# Interface mutations in a minibinder against a YdhG-like protein

The target was a YdhG-like domain-containing protein from *Cellulophaga*.

Target sequence: MKPAEEYIYNAPENYRPILMHLHGTIVRTLPSVDLKFKYKLPYFYVDDSPFCHLNYNKNYVDLVFKNGQYLTKYTELLVVDGRKKMKSLRYTSLEEVNDTVLVAVVKDAYQVRHKKFYGN

Starting sequence of the 82-residue minibinder: MKSKEEKILESMKKQLEELKKRAKKAGVKNISEINEFLIYVKDALEAEKKGSIPLKKIKERIAYAKLLLKLLKKIFNKSINQ

Predicted structure:
Amino acid sequence: MKPAEEYIYNAPENYRPILMHLHGTIVRTLPSVDLKFKYKLPYFYVDDSPFCHLNYNKNYVDLVFKNGQYLTKYTELLVVDGRKKMKSLRYTSLEEVNDTVLVAVVKDAYQVRHKKFYGN
Amino acid sequence: MKSKEEKILESMKKQLEELKKRAKKAGVKNISEINEFLIYVKDALEAEKKGSIPLKKIKERIAYAKLLLKLLKKIFNKSINQ
Repeated sequence: MKPAEEYIYNAPENYRPILMHLHGTIVRTLPSVDLKFKYKLPYFYVDDSPFCHLNYNKNYVDLVFKNGQYLTKYTELLVVDGRKKMKSLRYTSLEEVNDTVLVAVVKDAYQVRHKKFYGN
Repeated sequence: MKSKEEKILESMKKQLEELKKRAKKAGVKNISEINEFLIYVKDALEAEKKGSIPLKKIKERIAYAKLLLKLLKKIFNKSINQ
């Protein structure tokens, strides 16, 4: 409750619609997902395992996929940013959100959700 | 007969529609947050009416929506009074 208030209230005004859109699309696309606040961020869990999370900073909204290393769809649009395994979709405006790409990447991540995070 | 969850979602929709109306009357230019939240609530309401998702998932959506509604009212009431 309180972390969710801080997350939304402290978000830049122009990022809040993006965060809402991404959240709504994730919960509609996945057959079962639990939302948990971890590290003051909204983490989406599938089968009691972290699946993806939302974040933001001064420069962008960040949708981070835990099993990013196994993704095969729209990989040219995925951002690595020095990480070995996680990959992101990043947005600076609501107009940048392509729902076809977003849904495809979320479904791709769902297909690989059981793959080992370590030992790759 | 409407479920408890359907009644809650209908109430949230009405509150958002009223907030949007007040914001427009006050000349608030950027109402995109209210519009995105209306989409979220309408989708949840349709899913509840159809019985297409489990009760646990509807309750989770409602819990998040209640928090957002509280925050959006606080934010937009400030903008309306400026």

All structures and binding effects described here were computed, and only experiments could confirm them.

## Side chains along binder helices 2 and 3

The first round combined E36Q and D43Y, removing two negative charges from binder helix 2. Their original contacts were unknown, because the starting design could not be placed reliably on the target. The variant scored below the starting design, which remained the parent sequence, the best so far and the basis for further mutation. Its placement was also uncertain, leaving the loss unexplained.

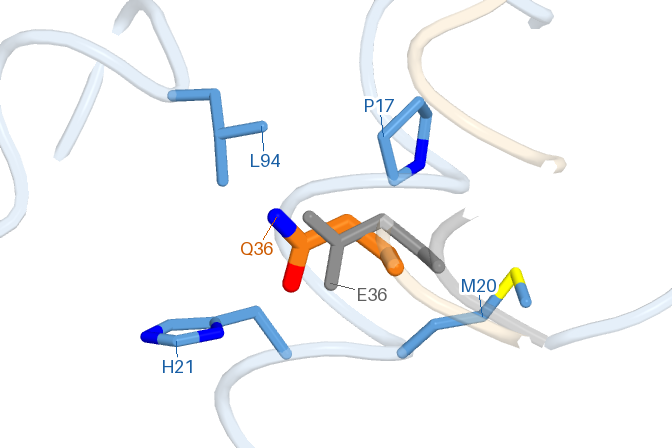
E36Q near target P17, M20, H21 and L94, with the old side chain in gray, the new one in orange and target residues in blue. Dashes in these pictures mark polar contacts in a single prediction; the text follows the consensus of the predictions, so the two can differ.

Round 2 made R61K in helix 3, exchanging an arginine of undefined contacts for another positive residue. The mutation was predicted to be harmful. No dependable complex emerged to show why lysine fared worse.

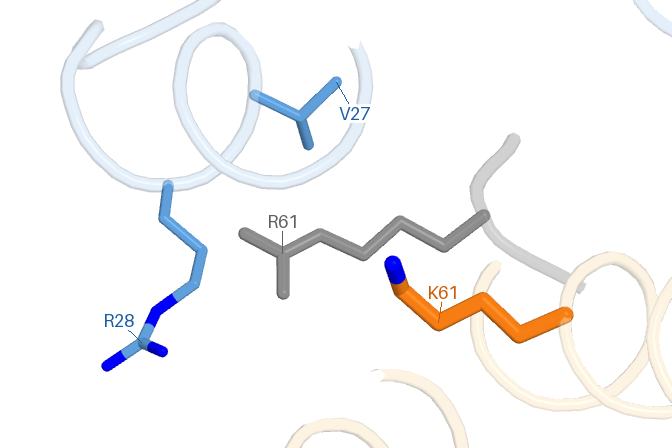
R61K beside target V27 and R28.

In round 3, E60L and I75S replaced an acid with a hydrophobic residue and a hydrophobic residue with a small polar one, at helix 3 positions without known partners. The pair ranked worse than the parent sequence. The binding mode stayed unresolved, and neither mutation could be singled out.

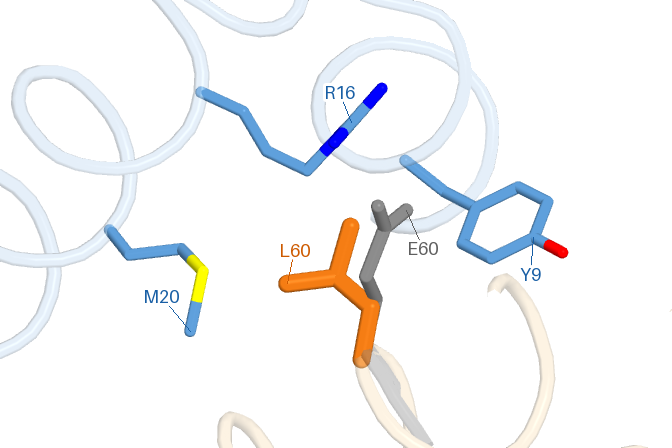
E60L with target Y9, R16 and M20, the old binder superimposed on the new pose.

Round 4 removed an aromatic ring from helix 2 with Y40V and added one to helix 3 with I75Y, again without trustworthy starting contacts. This variant came out behind in the prediction. Its position on the target was too uncertain to suggest a cause.

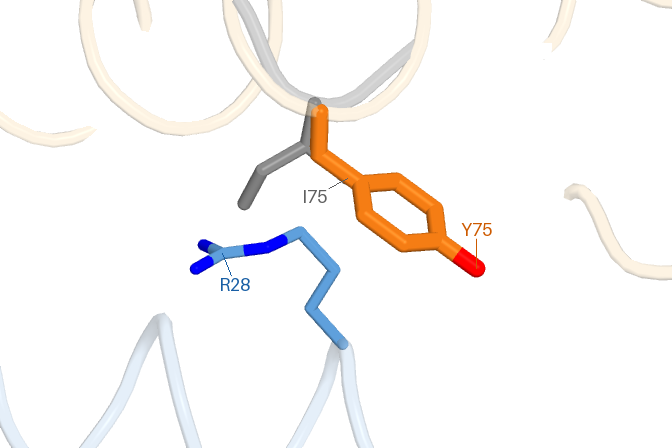
I75Y with target R28, the old binder overlaid on the new pose.

Round 5 changed adjacent leucines in helix 3, neither with assignable contacts, through L67G and L68M. The variant scored far above the parent sequence, and both mutations were carried forward. The binder now adopted a well-defined pose, in which M68 lay against target Y9 and M20 while G67 only grazed target M1 and Y9. Flexible, unbranched methionine may have fitted this surface better, or losing the side chain at 67 may have relieved crowding. The two contributions were not separated.

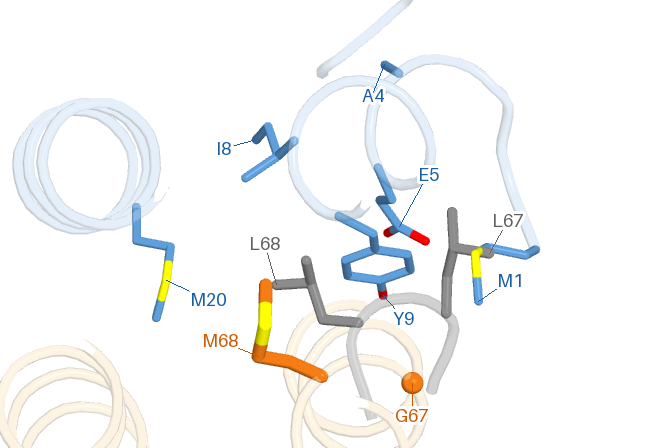
L67G and L68M among target M1, A4, E5, I8, Y9 and M20.

## Contacts with the target's helices and strand

Round 6 paired Y40R with K57H. Binder Y40 had rested on target H23 and G24, while K57 in helix 3 had touched target S32, hydrogen-bonded to the backbone of target V33 and formed a salt bridge with target D34 on a strand. The variant ranked far worse and could no longer be placed with confidence. An aromatic ring plausibly suited the flat patch left by a glycine, and histidine lacks lysine's reach and dependable charge, so either mutation could have been responsible.

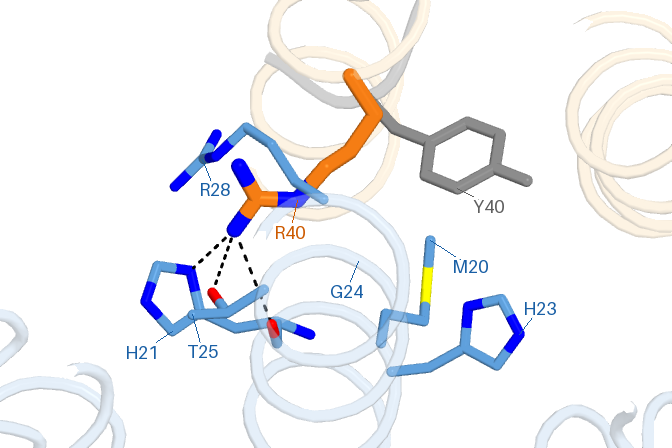
Y40R facing target M20, H21, H23, G24, T25 and R28.

Round 7 introduced G67E and M68V, where the glycine had skimmed target M1 and Y9 and the methionine had covered target Y9 and M20. Together they were predicted to diminish binding sharply, and the defined pose was lost. Glutamate may have been too large or too polar, while valine is short and less favorable in helices, but their effects could not be told apart.

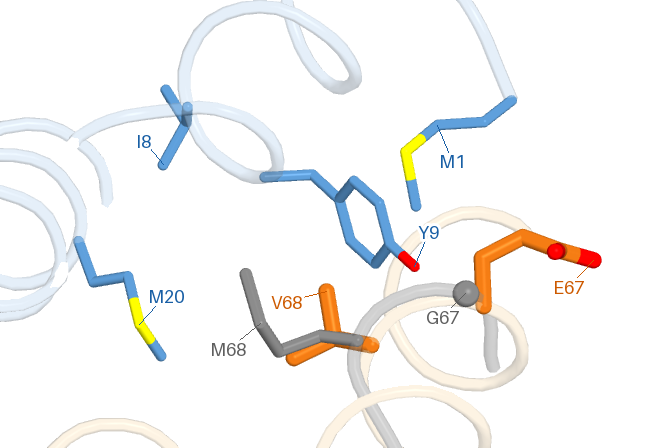
G67E and M68V near target M1, I8, Y9 and M20.

Round 8 tested Y64Q in helix 3. The tyrosine had nestled against target E5, Y9 and H23, with a hydrogen bond from its backbone to target Y9. Glutamine scored far below the parent sequence. This single change left the complex unresolved, suggesting that the broad aromatic side chain helped to seat the binder.

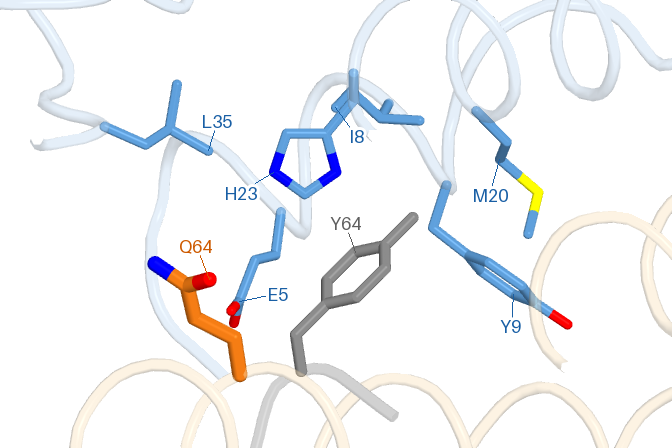
Y64Q surrounded by target E5, I8, Y9, M20, H23 and L35.

## Charged sites around target E13 and R28

In round 9, S79K replaced a serine near the end of helix 3 that had made no consistent contact with the target. The mutation was predicted to boost binding and joined the parent sequence. K79 formed a salt bridge with target E13, a loop residue, and lysine's length and charge probably accounted for the gain. Binder E33 also came near target E13, but any repulsion between these acids was apparently outweighed.

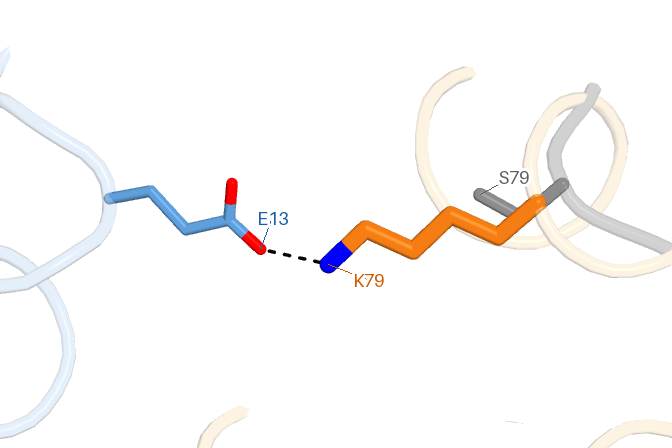
S79K opposite target E13.

Round 10 reversed a charge with R61E, at an arginine that had leaned on target V27. The variant came out far behind in the prediction. E61 made a salt bridge with target R28, but the pose shifted. Binder Y40 gained packing and a backbone hydrogen bond with target R28, and binder K57 bonded to the backbone of target V27. Binder E33 moved away from target E13, and binder E36 lost its packing against target M20 and H21. The new interactions seemingly could not compensate for leaving the earlier arrangement.

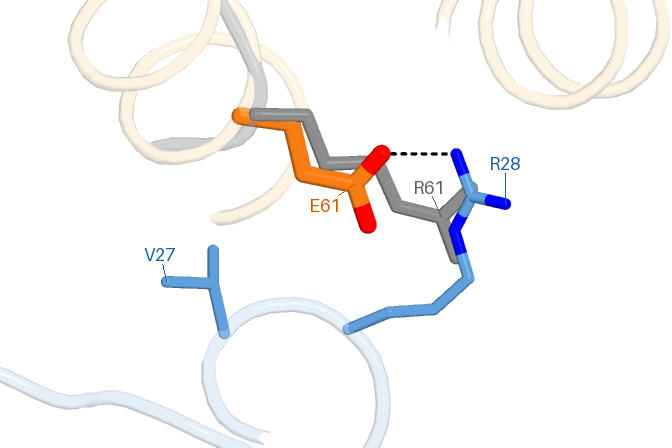
R61E with target V27 and R28, the old binder superimposed on the new pose.

Round 11 reversed two charges in helix 2 through E36R and D43K. E36 had contacted target P17, M20, H21 and L94, hydrogen-bonding to the histidine, and D43 had lain against target R28 in a salt bridge. The pair was predicted to be very harmful, and no reliable pose remained. Lysine may have been repelled by target R28, or arginine may have fitted poorly beside target H21; the round did not distinguish these possibilities.

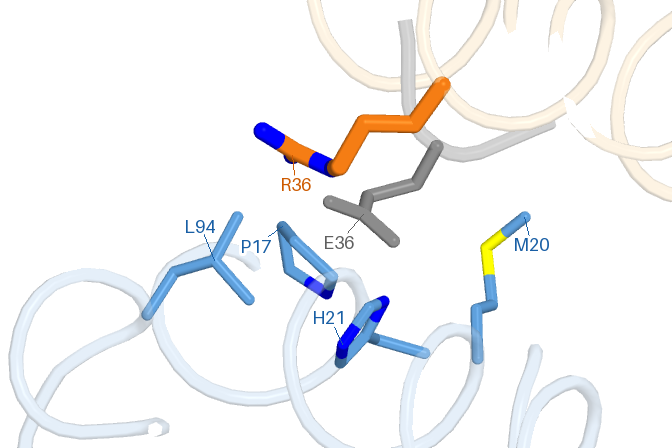
E36R beside target P17, M20, H21 and L94.

## The surface around target M20 and H23

Round 12 made F37M in helix 2, where the phenylalanine had pressed against target M20. The variant ranked better and became the parent sequence. M37 touched the same target residue, so the contacts alone did not explain the gain. A flexible side chain may have adapted to the target methionine more easily than a rigid ring.

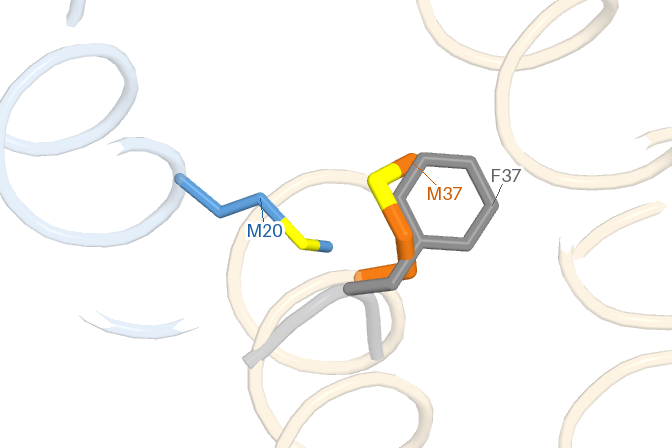
F37M next to target M20.

Round 13 introduced Y64K, replacing a ring that now sat against target E5 and H23. Lysine scored far below the parent sequence. It kept contact with target E5 but not H23. Further away, binder I53, in a loop, lost target P31, binder K57 lost its packing with target S32, and binder R61 lost its hydrogen bond to the backbone of target V27. The tyrosine therefore appeared to support contacts well beyond its own.

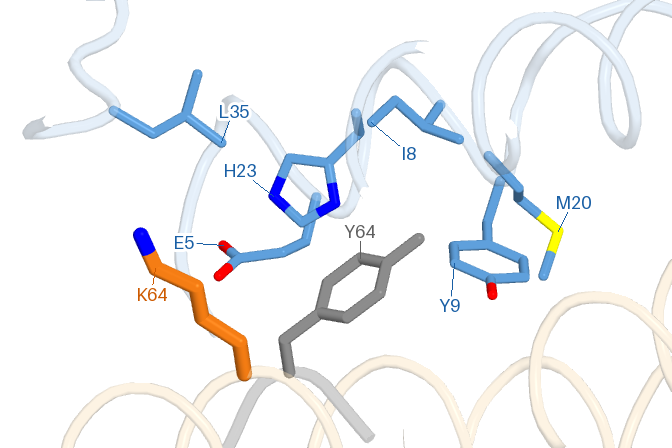
Y64K among target E5, I8, Y9, M20, H23 and L35.

In round 14, E33G removed a helix 2 side chain that had formed a salt bridge with target R16 and touched target P17 and M20, while lying close to the like-charged target E13. The mutation was predicted to be harmless, with no clear benefit, and was not kept. G33 only brushed target P17 and M20, and binder E36 gained contact with that proline. Relief of repulsion may have offset the lost interactions.

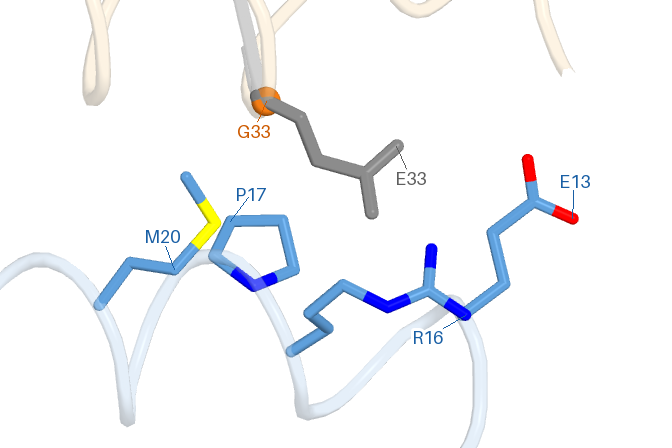
E33G near target E13, R16, P17 and M20.

Round 15 placed an acid, through Y64E, where the tyrosine had met target E5 and H23. The variant ranked far worse. E64 hydrogen-bonded to target H23 but lay against the negative charge of target E5. Binder E36 and L71 gained contacts with target P17 and M1, respectively, while binder I53 and K57 lost their packing with target P31 and S32. Repulsion may have contributed, but because neutral, positive and negative replacements all fared badly, loss of the ring was the likelier common cause.

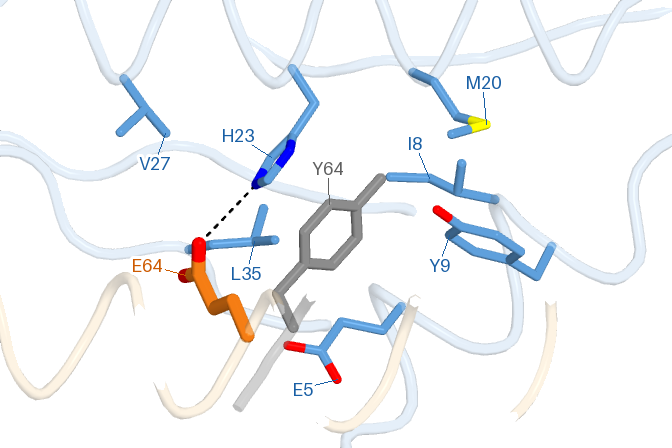
Y64E with target E5, I8, Y9, M20, H23, V27 and L35.

## Hydrophobic patches at target V27, M20 and P17

Round 16 tested E60W in helix 3, at a glutamate that had sat near the similarly charged target D34. The mutation was predicted to diminish binding. W60 settled against target V27 and L35, so a possible repulsion had given way to hydrophobic contact. These apparently favorable changes did not account for the result, although the bulky ring may have been awkward to accommodate.

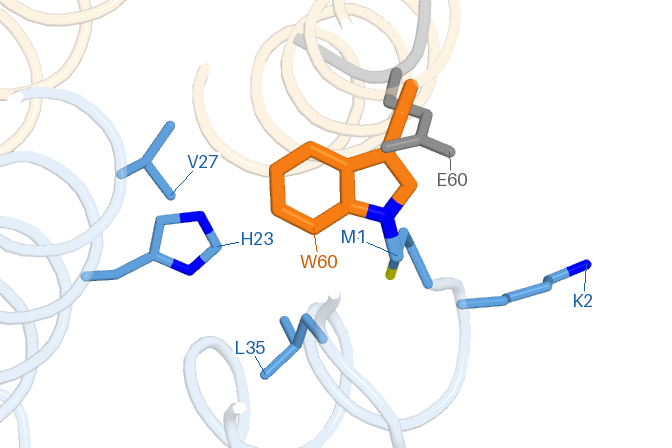
E60W with target M1, K2, H23, V27 and L35.

In round 17, M37L replaced the binder methionine that had rested on target M20. The variant scored about level with the parent sequence, which retained methionine. Leucine made only marginal contact with target M20, suggesting that close packing here was dispensable and that the earlier gain may have come from removing the phenylalanine.

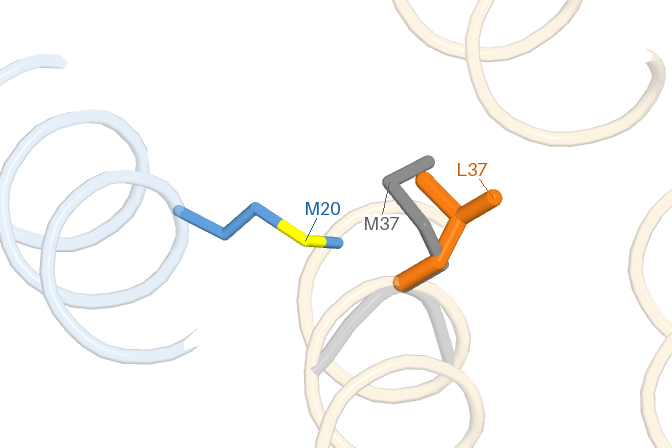
M37L beside target M20.

Round 18 made S32A in binder helix 2, where the serine had lightly touched target P17 and L94. The ranking was essentially unchanged, and serine was retained. Alanine sat more closely against target P17, but so small a contact probably added little.

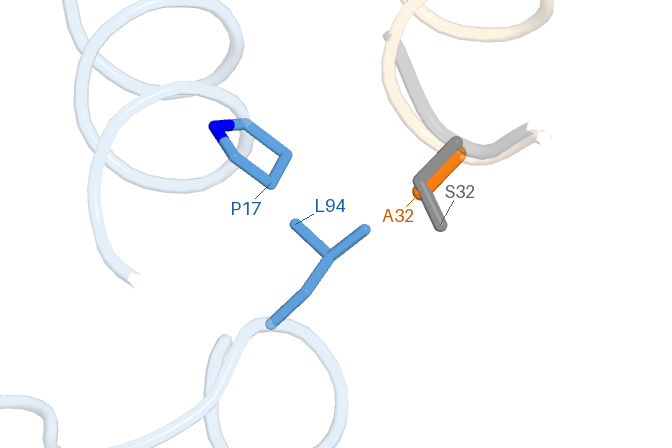
Binder mutation S32A near target P17 and L94.

Round 19 introduced R61L, at an arginine that had both lain along target V27 and hydrogen-bonded to its backbone. The variant came out far behind in the prediction. Leucine scarcely reached target V27, binder I53 lost target P31, and binder K57 lost both its packing with target S32 and its salt bridge with target D34, although binder E36 gained contact with target P17. Arginine's length and hydrogen-bonding tip probably held this end of the interface in place.

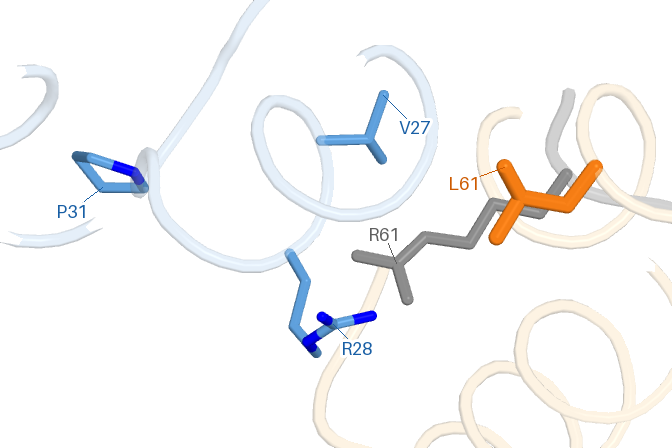
R61L facing target V27, R28 and P31.

## The interface as a whole

The best design was the parent sequence established in round 12, carrying F37M, L67G, L68M and S79K. It ranked far better than the starting design, and its interface was predicted with confidence.

Final sequence: MKSKEEKILESMKKQLEELKKRAKKAGVKNISEINEMLIYVKDALEAEKKGSIPLKKIKERIAYAKGMLKLLKKIFNKKINQ

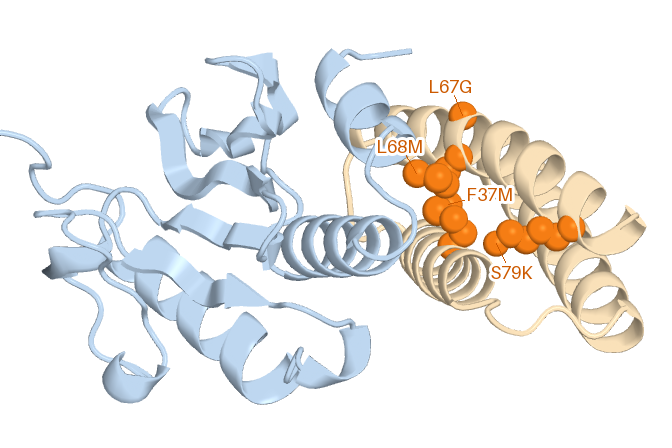
The whole final complex, with the target in pale blue, the binder in pale orange and side chains that differ from the start as orange spheres.

The predictions favored a binder that covered the target's helices with aromatic and flexible hydrophobic side chains. The clearest requirement was tyrosine at 64, against target E5 and H23. Methionine at 68, on target Y9 and M20, was favored together with glycine at 67, and binder L71 extended this surface to target Y9 and R16. At 37, methionine was preferred to phenylalanine, and leucine served about as well as methionine.

Around this center, the predictions favored long polar side chains: arginine at 61 for the backbone of target V27, and lysine at 79 for target E13. They also supported keeping binder Y40 over target H23 and G24, and binder E36, D43 and K57 opposite target H21, R28 and D34, respectively, although these four were changed only in pairs. Binder positions 32 and 33 tolerated the small residues tried.

The changes to avoid, by these predictions, were glutamine or a charged residue in place of Y64, lysine, glutamate or leucine in place of R61, and tryptophan at 60. A new salt bridge or hydrophobic contact did not by itself ensure better predicted binding, particularly when established contacts were lost elsewhere.